Q: How can a minibinder hold on to a mostly helical surface where greasy side chains, which favor burial, lie among charged and polar ones that need water or a partner? The target is the bacterial flagellar protein FlgN, and the binder has 84 residues.

Target: MRNSEQILKILDEQVRSYSRLYELLKGEKEAIVSFDPPSVEALAKEKDSLVLQLRLLEEERKRLVDAFFGDEKGGRSISDLHAVTGDKRFLELRSRLLSLLQGIGELNELNRLLIERASLHLRASSAFFQSIGMDTASPSHAVSREA

Starting binder: GPTKEELEAIKKSIKLFSERIVSFMRVNELYIEQVDKAEKVTDDKELKEDYREIREKAEKFYKKAKKVYNLLMAMLKAVNKALS

In silico complex, binder last:
Amino acid sequence: MRNSEQILKILDEQVRSYSRLYELLKGEKEAIVSFDPPSVEALAKEKDSLVLQLRLLEEERKRLVDAFFGDEKGGRSISDLHAVTGDKRFLELRSRLLSLLQGIGELNELNRLLIERASLHLRASSAFFQSIGMDTASPSHAVSREA
Amino acid sequence: GPTKEELEAIKKSIKLFSERIVSFMRVNELYIEQVDKAEKVTDDKELKEDYREIREKAEKFYKKAKKVYNLLMAMLKAVNKALS
Repeated sequence: MRNSEQILKILDEQVRSYSRLYELLKGEKEAIVSFDPPSVEALAKEKDSLVLQLRLLEEERKRLVDAFFGDEKGGRSISDLHAVTGDKRFLELRSRLLSLLQGIGELNELNRLLIERASLHLRASSAFFQSIGMDTASPSHAVSREA
Repeated sequence: GPTKEELEAIKKSIKLFSERIVSFMRVNELYIEQVDKAEKVTDDKELKEDYREIREKAEKFYKKAKKVYNLLMAMLKAVNKALS
């Protein structure tokens, strides 16, 4: 019996790990909104662990796929695995993987935008302090020396 | 003008956001590395292109995050000077 079931198992583990990463990014969004640094730090540590696991899973999938095809020439894609095995689970897991990767990217951008908005609010507060005569905060005058 | 208490509160906010942006940058670097490796490993043309698009977007987001970090560090320097 060939190794195709083990490849499906690795793909399923990748989908589950990316799903967990997606949920952590959702939790990170809420921690950013609530200004909760301990929650953000805990989420970052778990994300580090998941990313390492995903790296190892990708490498293991490559080894299993290479063993499955052996010396055969041609493509070794998930689509090729579906064509050779007839197992539609390959296409389903590929679709779920891509959807999760795109969703993670969108959540990452949203989280960055939230941090940027909050930081710009703080910058406006700093500019306010300067506008009311707080002049000795910085000896650097690259902007102000031409005024 | 700003009181010492107001400056200390702003300093705490800057530190909070800098910790969040550093955490975002670190995790995003690892995510970029994982997607880059997945892109290079896979023989699936469609998945390879999808990985590339995702990696390029994440790299763009990382550069934007670096700009936010630099802003926060400049603000922290100004607040620390005002407190000294």

A: Each candidate alters the best binder so far, the incumbent, and is compared with it. All structures, gains, losses and neutral effects here are computational estimates, not measurements.

Q: What do R26Q in binder helix 1 and K64I in helix 2 do?

A: Together they are predicted to be neutral. Neither the start nor this candidate is placed reliably on FlgN, so there are no contacts to compare. The start remains the incumbent.

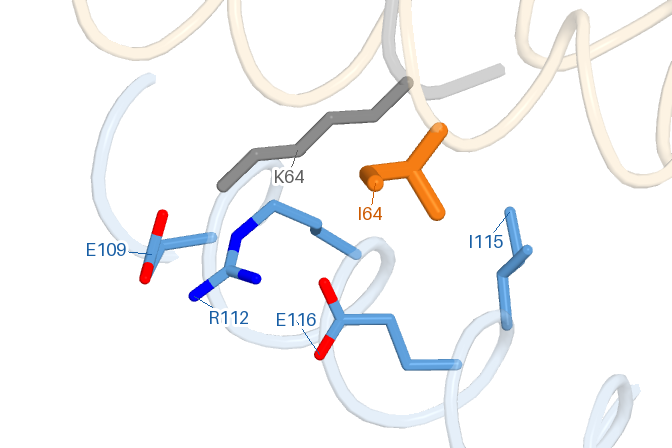
K64I near target Glu109, Arg112, Ile115 and Glu116, with the old side chain gray, the new one orange and target residues blue. Here and below, any dashes link polar atoms that lie close in one sampled model; only those that persist from model to model count as bonds in the text.

Q: And F17A with A38S, both in helix 1?

A: The ranking hardly moves. The binding arrangement is still uncertain, and neither substitution is kept.

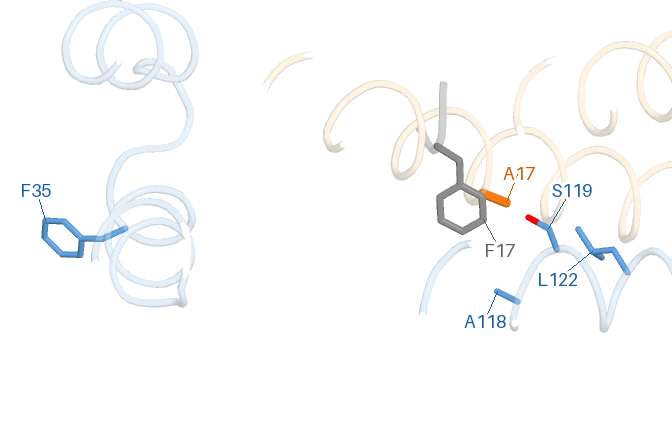
F17A with target Phe35, Ala118, Ser119 and Leu122.

Q: What about F17P and F24N in that helix?

A: Predicted affinity is far higher, making this the incumbent. A defined interface appears: binder Asn24 hydrogen-bonds with target Asn108, using side-chain and backbone groups, and rests against target Arg112. Binder Pro17 only grazes target Ile115 and Ser119. A small amide plausibly suits this polar spot better than phenylalanine, though neither substitution is tested alone.

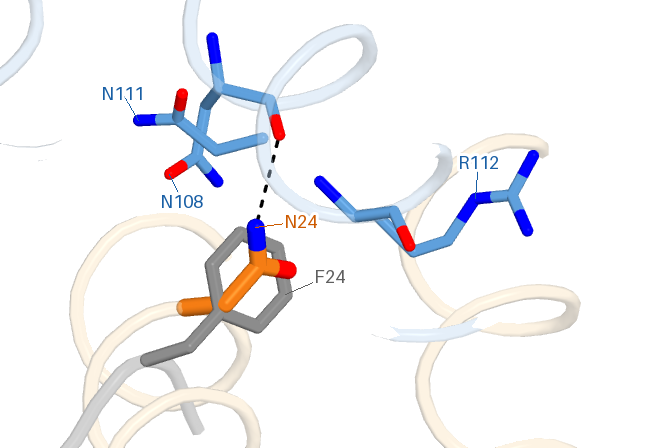
F24N with target Asn108, Asn111 and Arg112.

Q: How does L30E in helix 1 fare?

A: It scores about level and is set aside. Leucine's packing on target Val51 gives way to a salt bridge with target Lys47, perhaps offset by repulsion from neighboring Asp48.

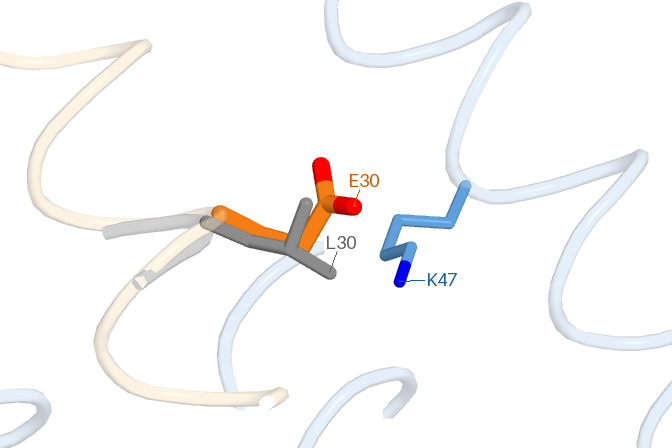
L30E with target Lys47, the old binder overlaid on the new pose.

Q: Suppose helix 1 takes I10G and K37L?

A: That candidate comes out far behind. Glycine loses most of isoleucine's contact with target Phe128 and Phe129. Leucine meets target Arg55 but gives up lysine's salt bridge to target Glu59, and the binder shifts. Either loss could matter, as could glycine's tendency to loosen helices.

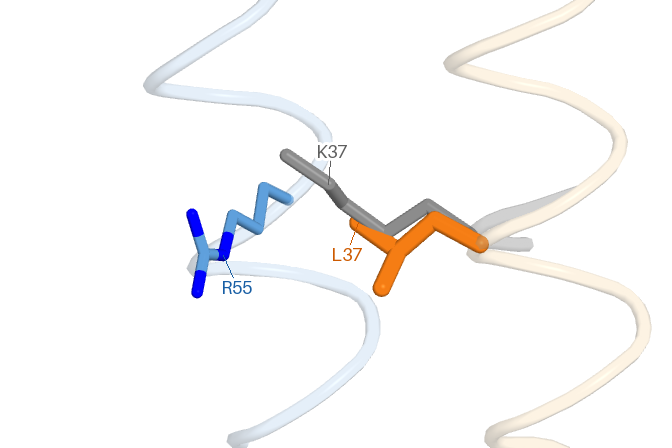
K37L with target Arg55, the old binder overlaid on the new pose.

Q: And I14M in helix 1 with A65I in helix 2?

A: They rank far worse. Binder Ile14 brushes target Leu122 and Phe129, whereas methionine finds no stable partner. Binder position 65 moves from target Arg112 to Ile115, and binder Asn24 loses hydrogen bonds. Extra bulk at 65 may displace the binder.

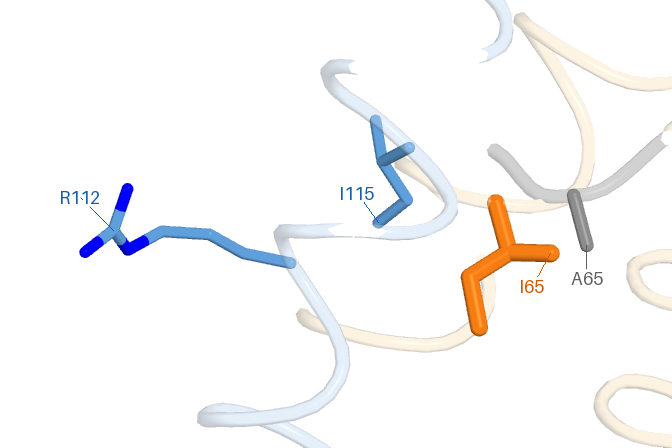
A65I with target Arg112 and Ile115.

Q: What does M75E do in helix 2?

A: It is predicted to be deleterious. Methionine lies against target Leu122, Arg123 and Phe129. Glutamate keeps only the last of these and hydrogen-bonds to target Ser125 as the binder shifts. This largely greasy patch seems to suit a carboxylate poorly.

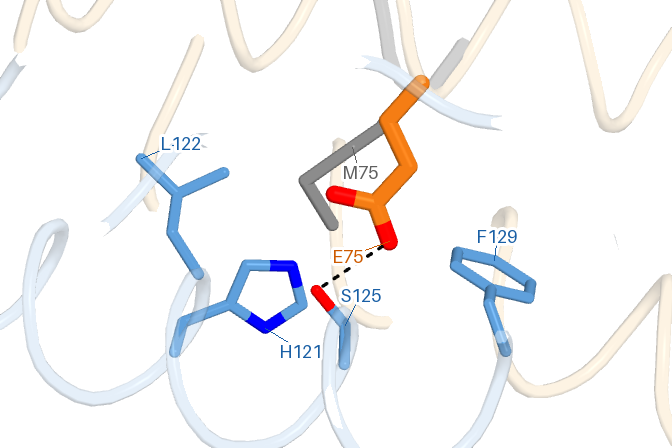
M75E with target His121, Leu122, Ser125 and Phe129, overlaid in the new pose.

Q: What about Q34I in helix 1 and D44L in the connecting loop?

A: The pair scores far below the incumbent. There, binder Gln34 contacts target Glu58, while binder Asp44 touches target Ser77 and pairs with target Arg94. Losing these polar groups may matter, but the candidate's placement is too uncertain to say.

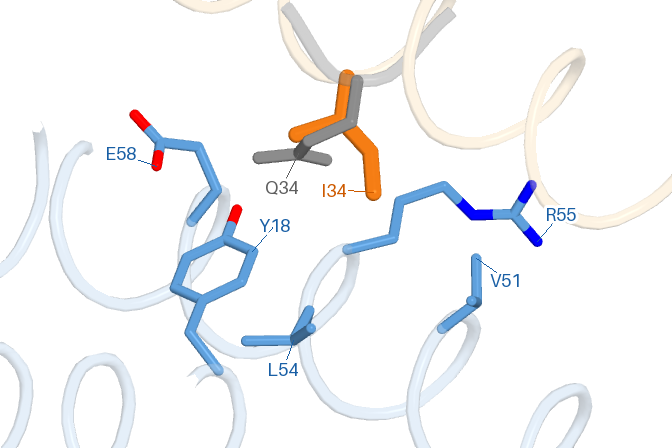
Q34I overlaid on the earlier pose, with target Tyr18, Leu54 and Glu58.

Q: And Y31I in helix 1 with D50I in helix 2?

A: Predicted affinity is about the same, so the incumbent stays. In a shifted pose, binder position 31 leaves target Leu101, Ile104 and Gly105 for Leu21 and Leu25. Binder position 50 loses its salt bridge to target Arg94 and gains packing on Leu101. The exchanges may cancel.

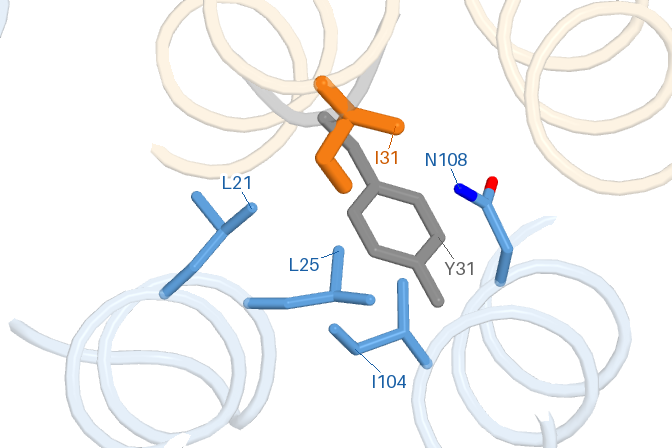
Y31I with target Leu21, Leu25, Ile104 and Asn108, overlaid in the new pose.

Q: How about S23A in helix 1?

A: It ranks about equally and is not kept. Serine's hydrogen bond to target Lys47 is replaced by alanine's contact with target Ile32, apparently an even trade.

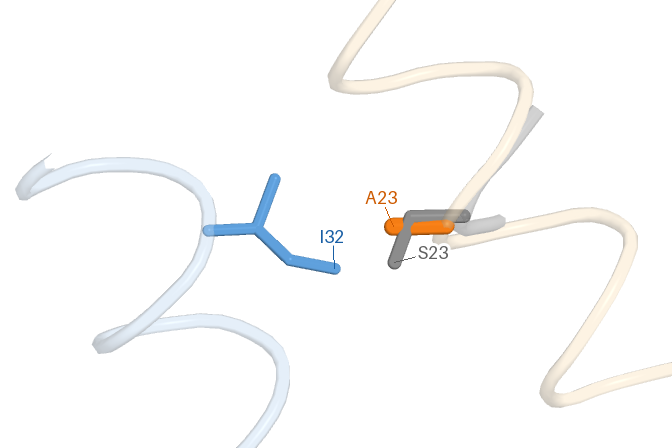
S23A with target Ile32, overlaid in the new pose.

Q: What happens with F61S in helix 2?

A: It comes out far ahead in the prediction and becomes the incumbent. Phenylalanine lies against target Gly105 and Glu109, whereas serine hydrogen-bonds to that glutamate. This lone substitution earns the credit, probably because a carboxylate is better served by a small hydroxyl donor than by a bulky ring.

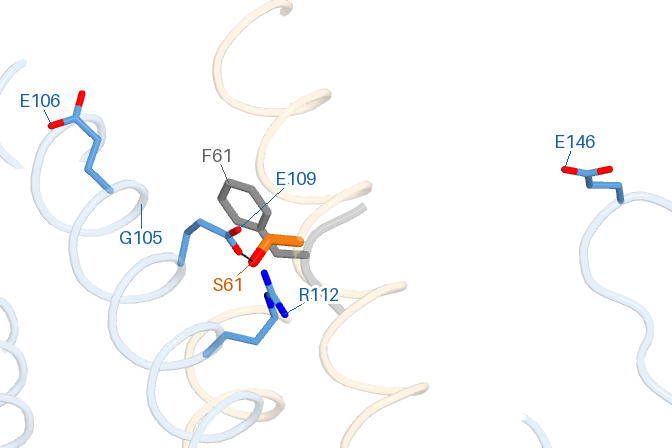
F61S with target Gly105, Glu109 and Arg112.

Q: And R26Y with Q34Y in helix 1?

A: The predicted effect is neutral, and neither is retained. Binder position 26 loses its salt bridge to target Asp48, while binder Tyr34 keeps contact with target Glu58 and adds Leu101, possibly compensating.

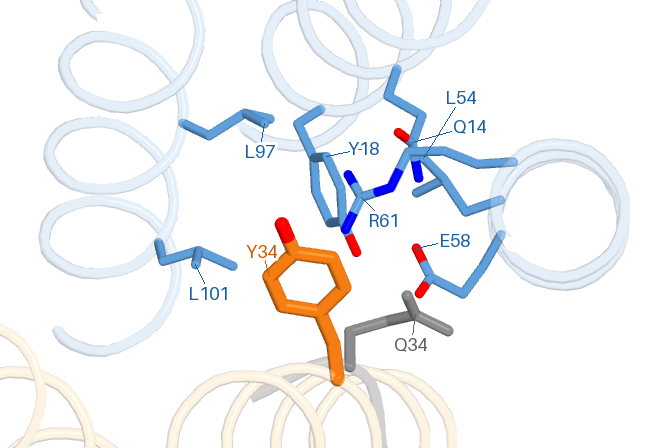
Q34Y with target Tyr18, Glu58 and Leu101.

Q: What of N24R, plus A78I in helix 2?

A: Predicted affinity is far lower, and the binder sits differently. Arginine pairs with target Glu28 and still hydrogen-bonds to Asn108, but lacks asparagine's backbone-mediated bonds. Binder Ala78 nestles against target Phe128 and Met134, while isoleucine only skims that region. Either replacement may be too large.

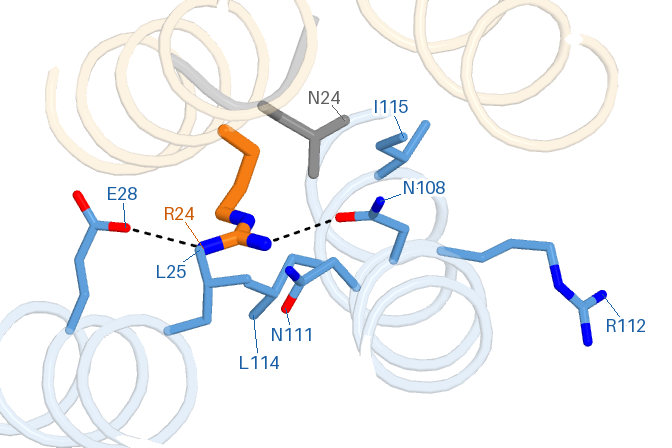
N24R with target Glu28, Asn108 and Asn111.

Q: How do I14W and N24Q compare?

A: They rank far worse than the incumbent. Tryptophan makes fuller contact with target Leu122 and Phe129, but glutamine bonds to target Asn111 instead of Asn108, and the shifted binder loses some packing on target Phe128. Glutamine's extra methylene may spoil the hydrogen-bond geometry, or tryptophan may push the helix aside.

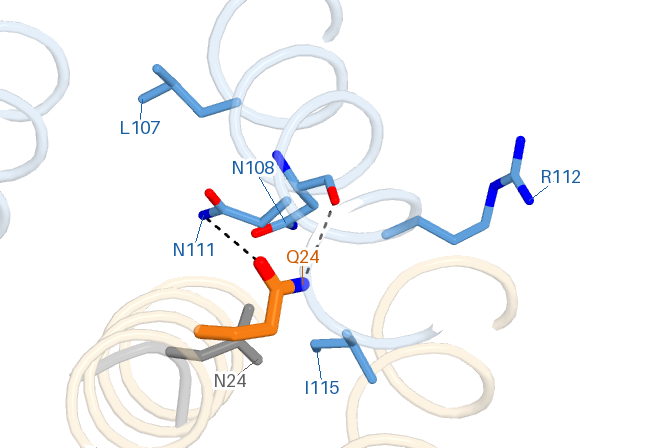
N24Q with target Asn108, Asn111 and Ile115, overlaid in the new pose.

Q: And A78T alone?

A: It roughly ties, leaving the incumbent in place. Threonine preserves alanine's contacts with target Phe128 and Met134 and adds Ile132, suggesting room for a modestly larger side chain.

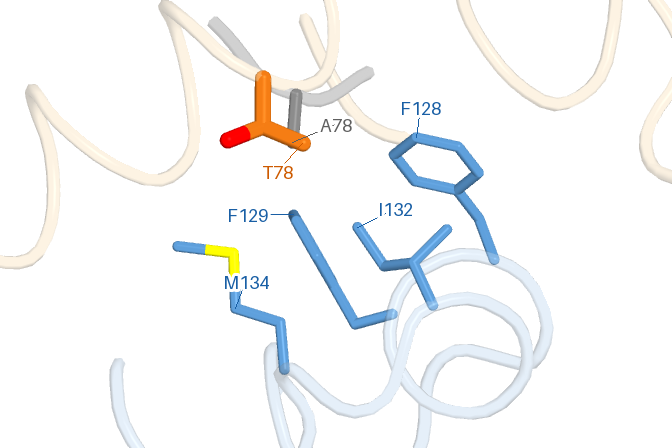
A78T with target Phe128, Phe129, Ile132 and Met134.

Q: What about P17L with Y31L?

A: This candidate scores above the incumbent and replaces it. Binder Leu17 settles against target Ala118 and Ser119, where proline makes little contact. Binder Leu31 gives up tyrosine's hydrogen bond to the backbone of target Leu101 but packs against that residue and Ile104. Better nonpolar fit and removing proline from a helix could both contribute.

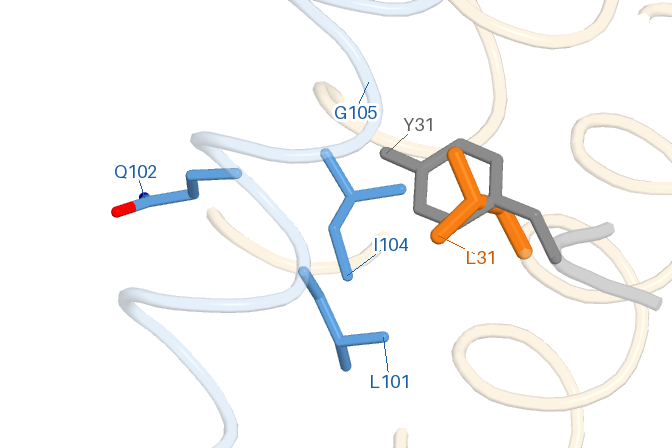
Y31L with target Leu101, Gln102, Ile104 and Gly105.

Q: And L16K with N24Y in helix 1?

A: The pair is predicted to be strongly deleterious. Binder Leu16 rests on target Glu41, while lysine merely grazes target Phe35 and Pro37 as the binder shifts. Tyrosine touches target Asn108 and Arg112 without asparagine's hydrogen bonds, a plausible cause that cannot be separated from L16K.

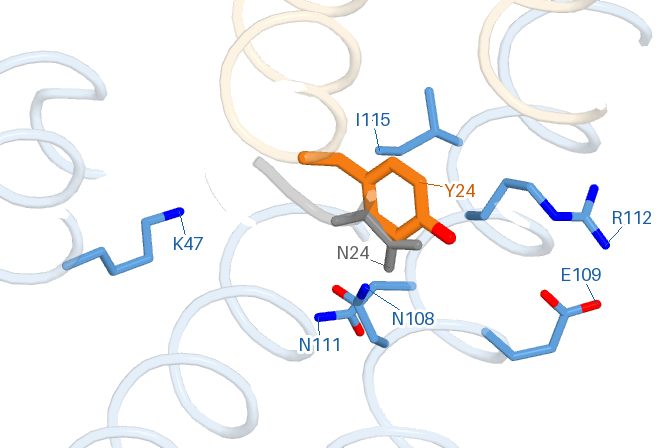
N24Y with target Asn108, Asn111 and Arg112.

Q: Which design ranks best overall?

A: The one carrying F17L, F24N, Y31L and F61S relative to the start. It ranks far better than the start, with a confidently modelled interface.

Final binder: GPTKEELEAIKKSIKLLSERIVSNMRVNELLIEQVDKAEKVTDDKELKEDYREIREKAEKSYKKAKKVYNLLMAMLKAVNKALS

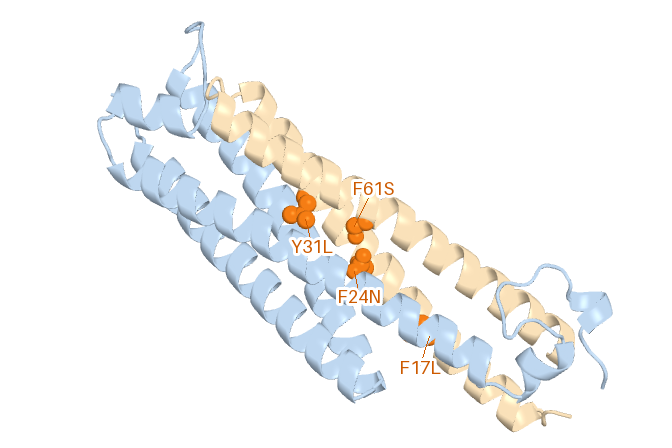
The final complex, with the target pale blue, the binder pale orange and side chains differing from the start as orange spheres.

Q: So what does FlgN want from a binder?

A: The predictions favor small polar side chains at two binder positions: asparagine at 24, bonding with target Asn108, and serine at 61, facing target Glu109. Around them they favor nonpolar packing, with leucines at binder positions 17 and 31, and binder Ile10 and Met75 against the patch around target Phe129. Binder positions 23, 30 and 78 tolerate some change.

They disfavor phenylalanine at binder position 61 and glutamate at 75. Larger residues at 24 also look risky: every candidate replacing that asparagine falls far behind, although each carries a second substitution.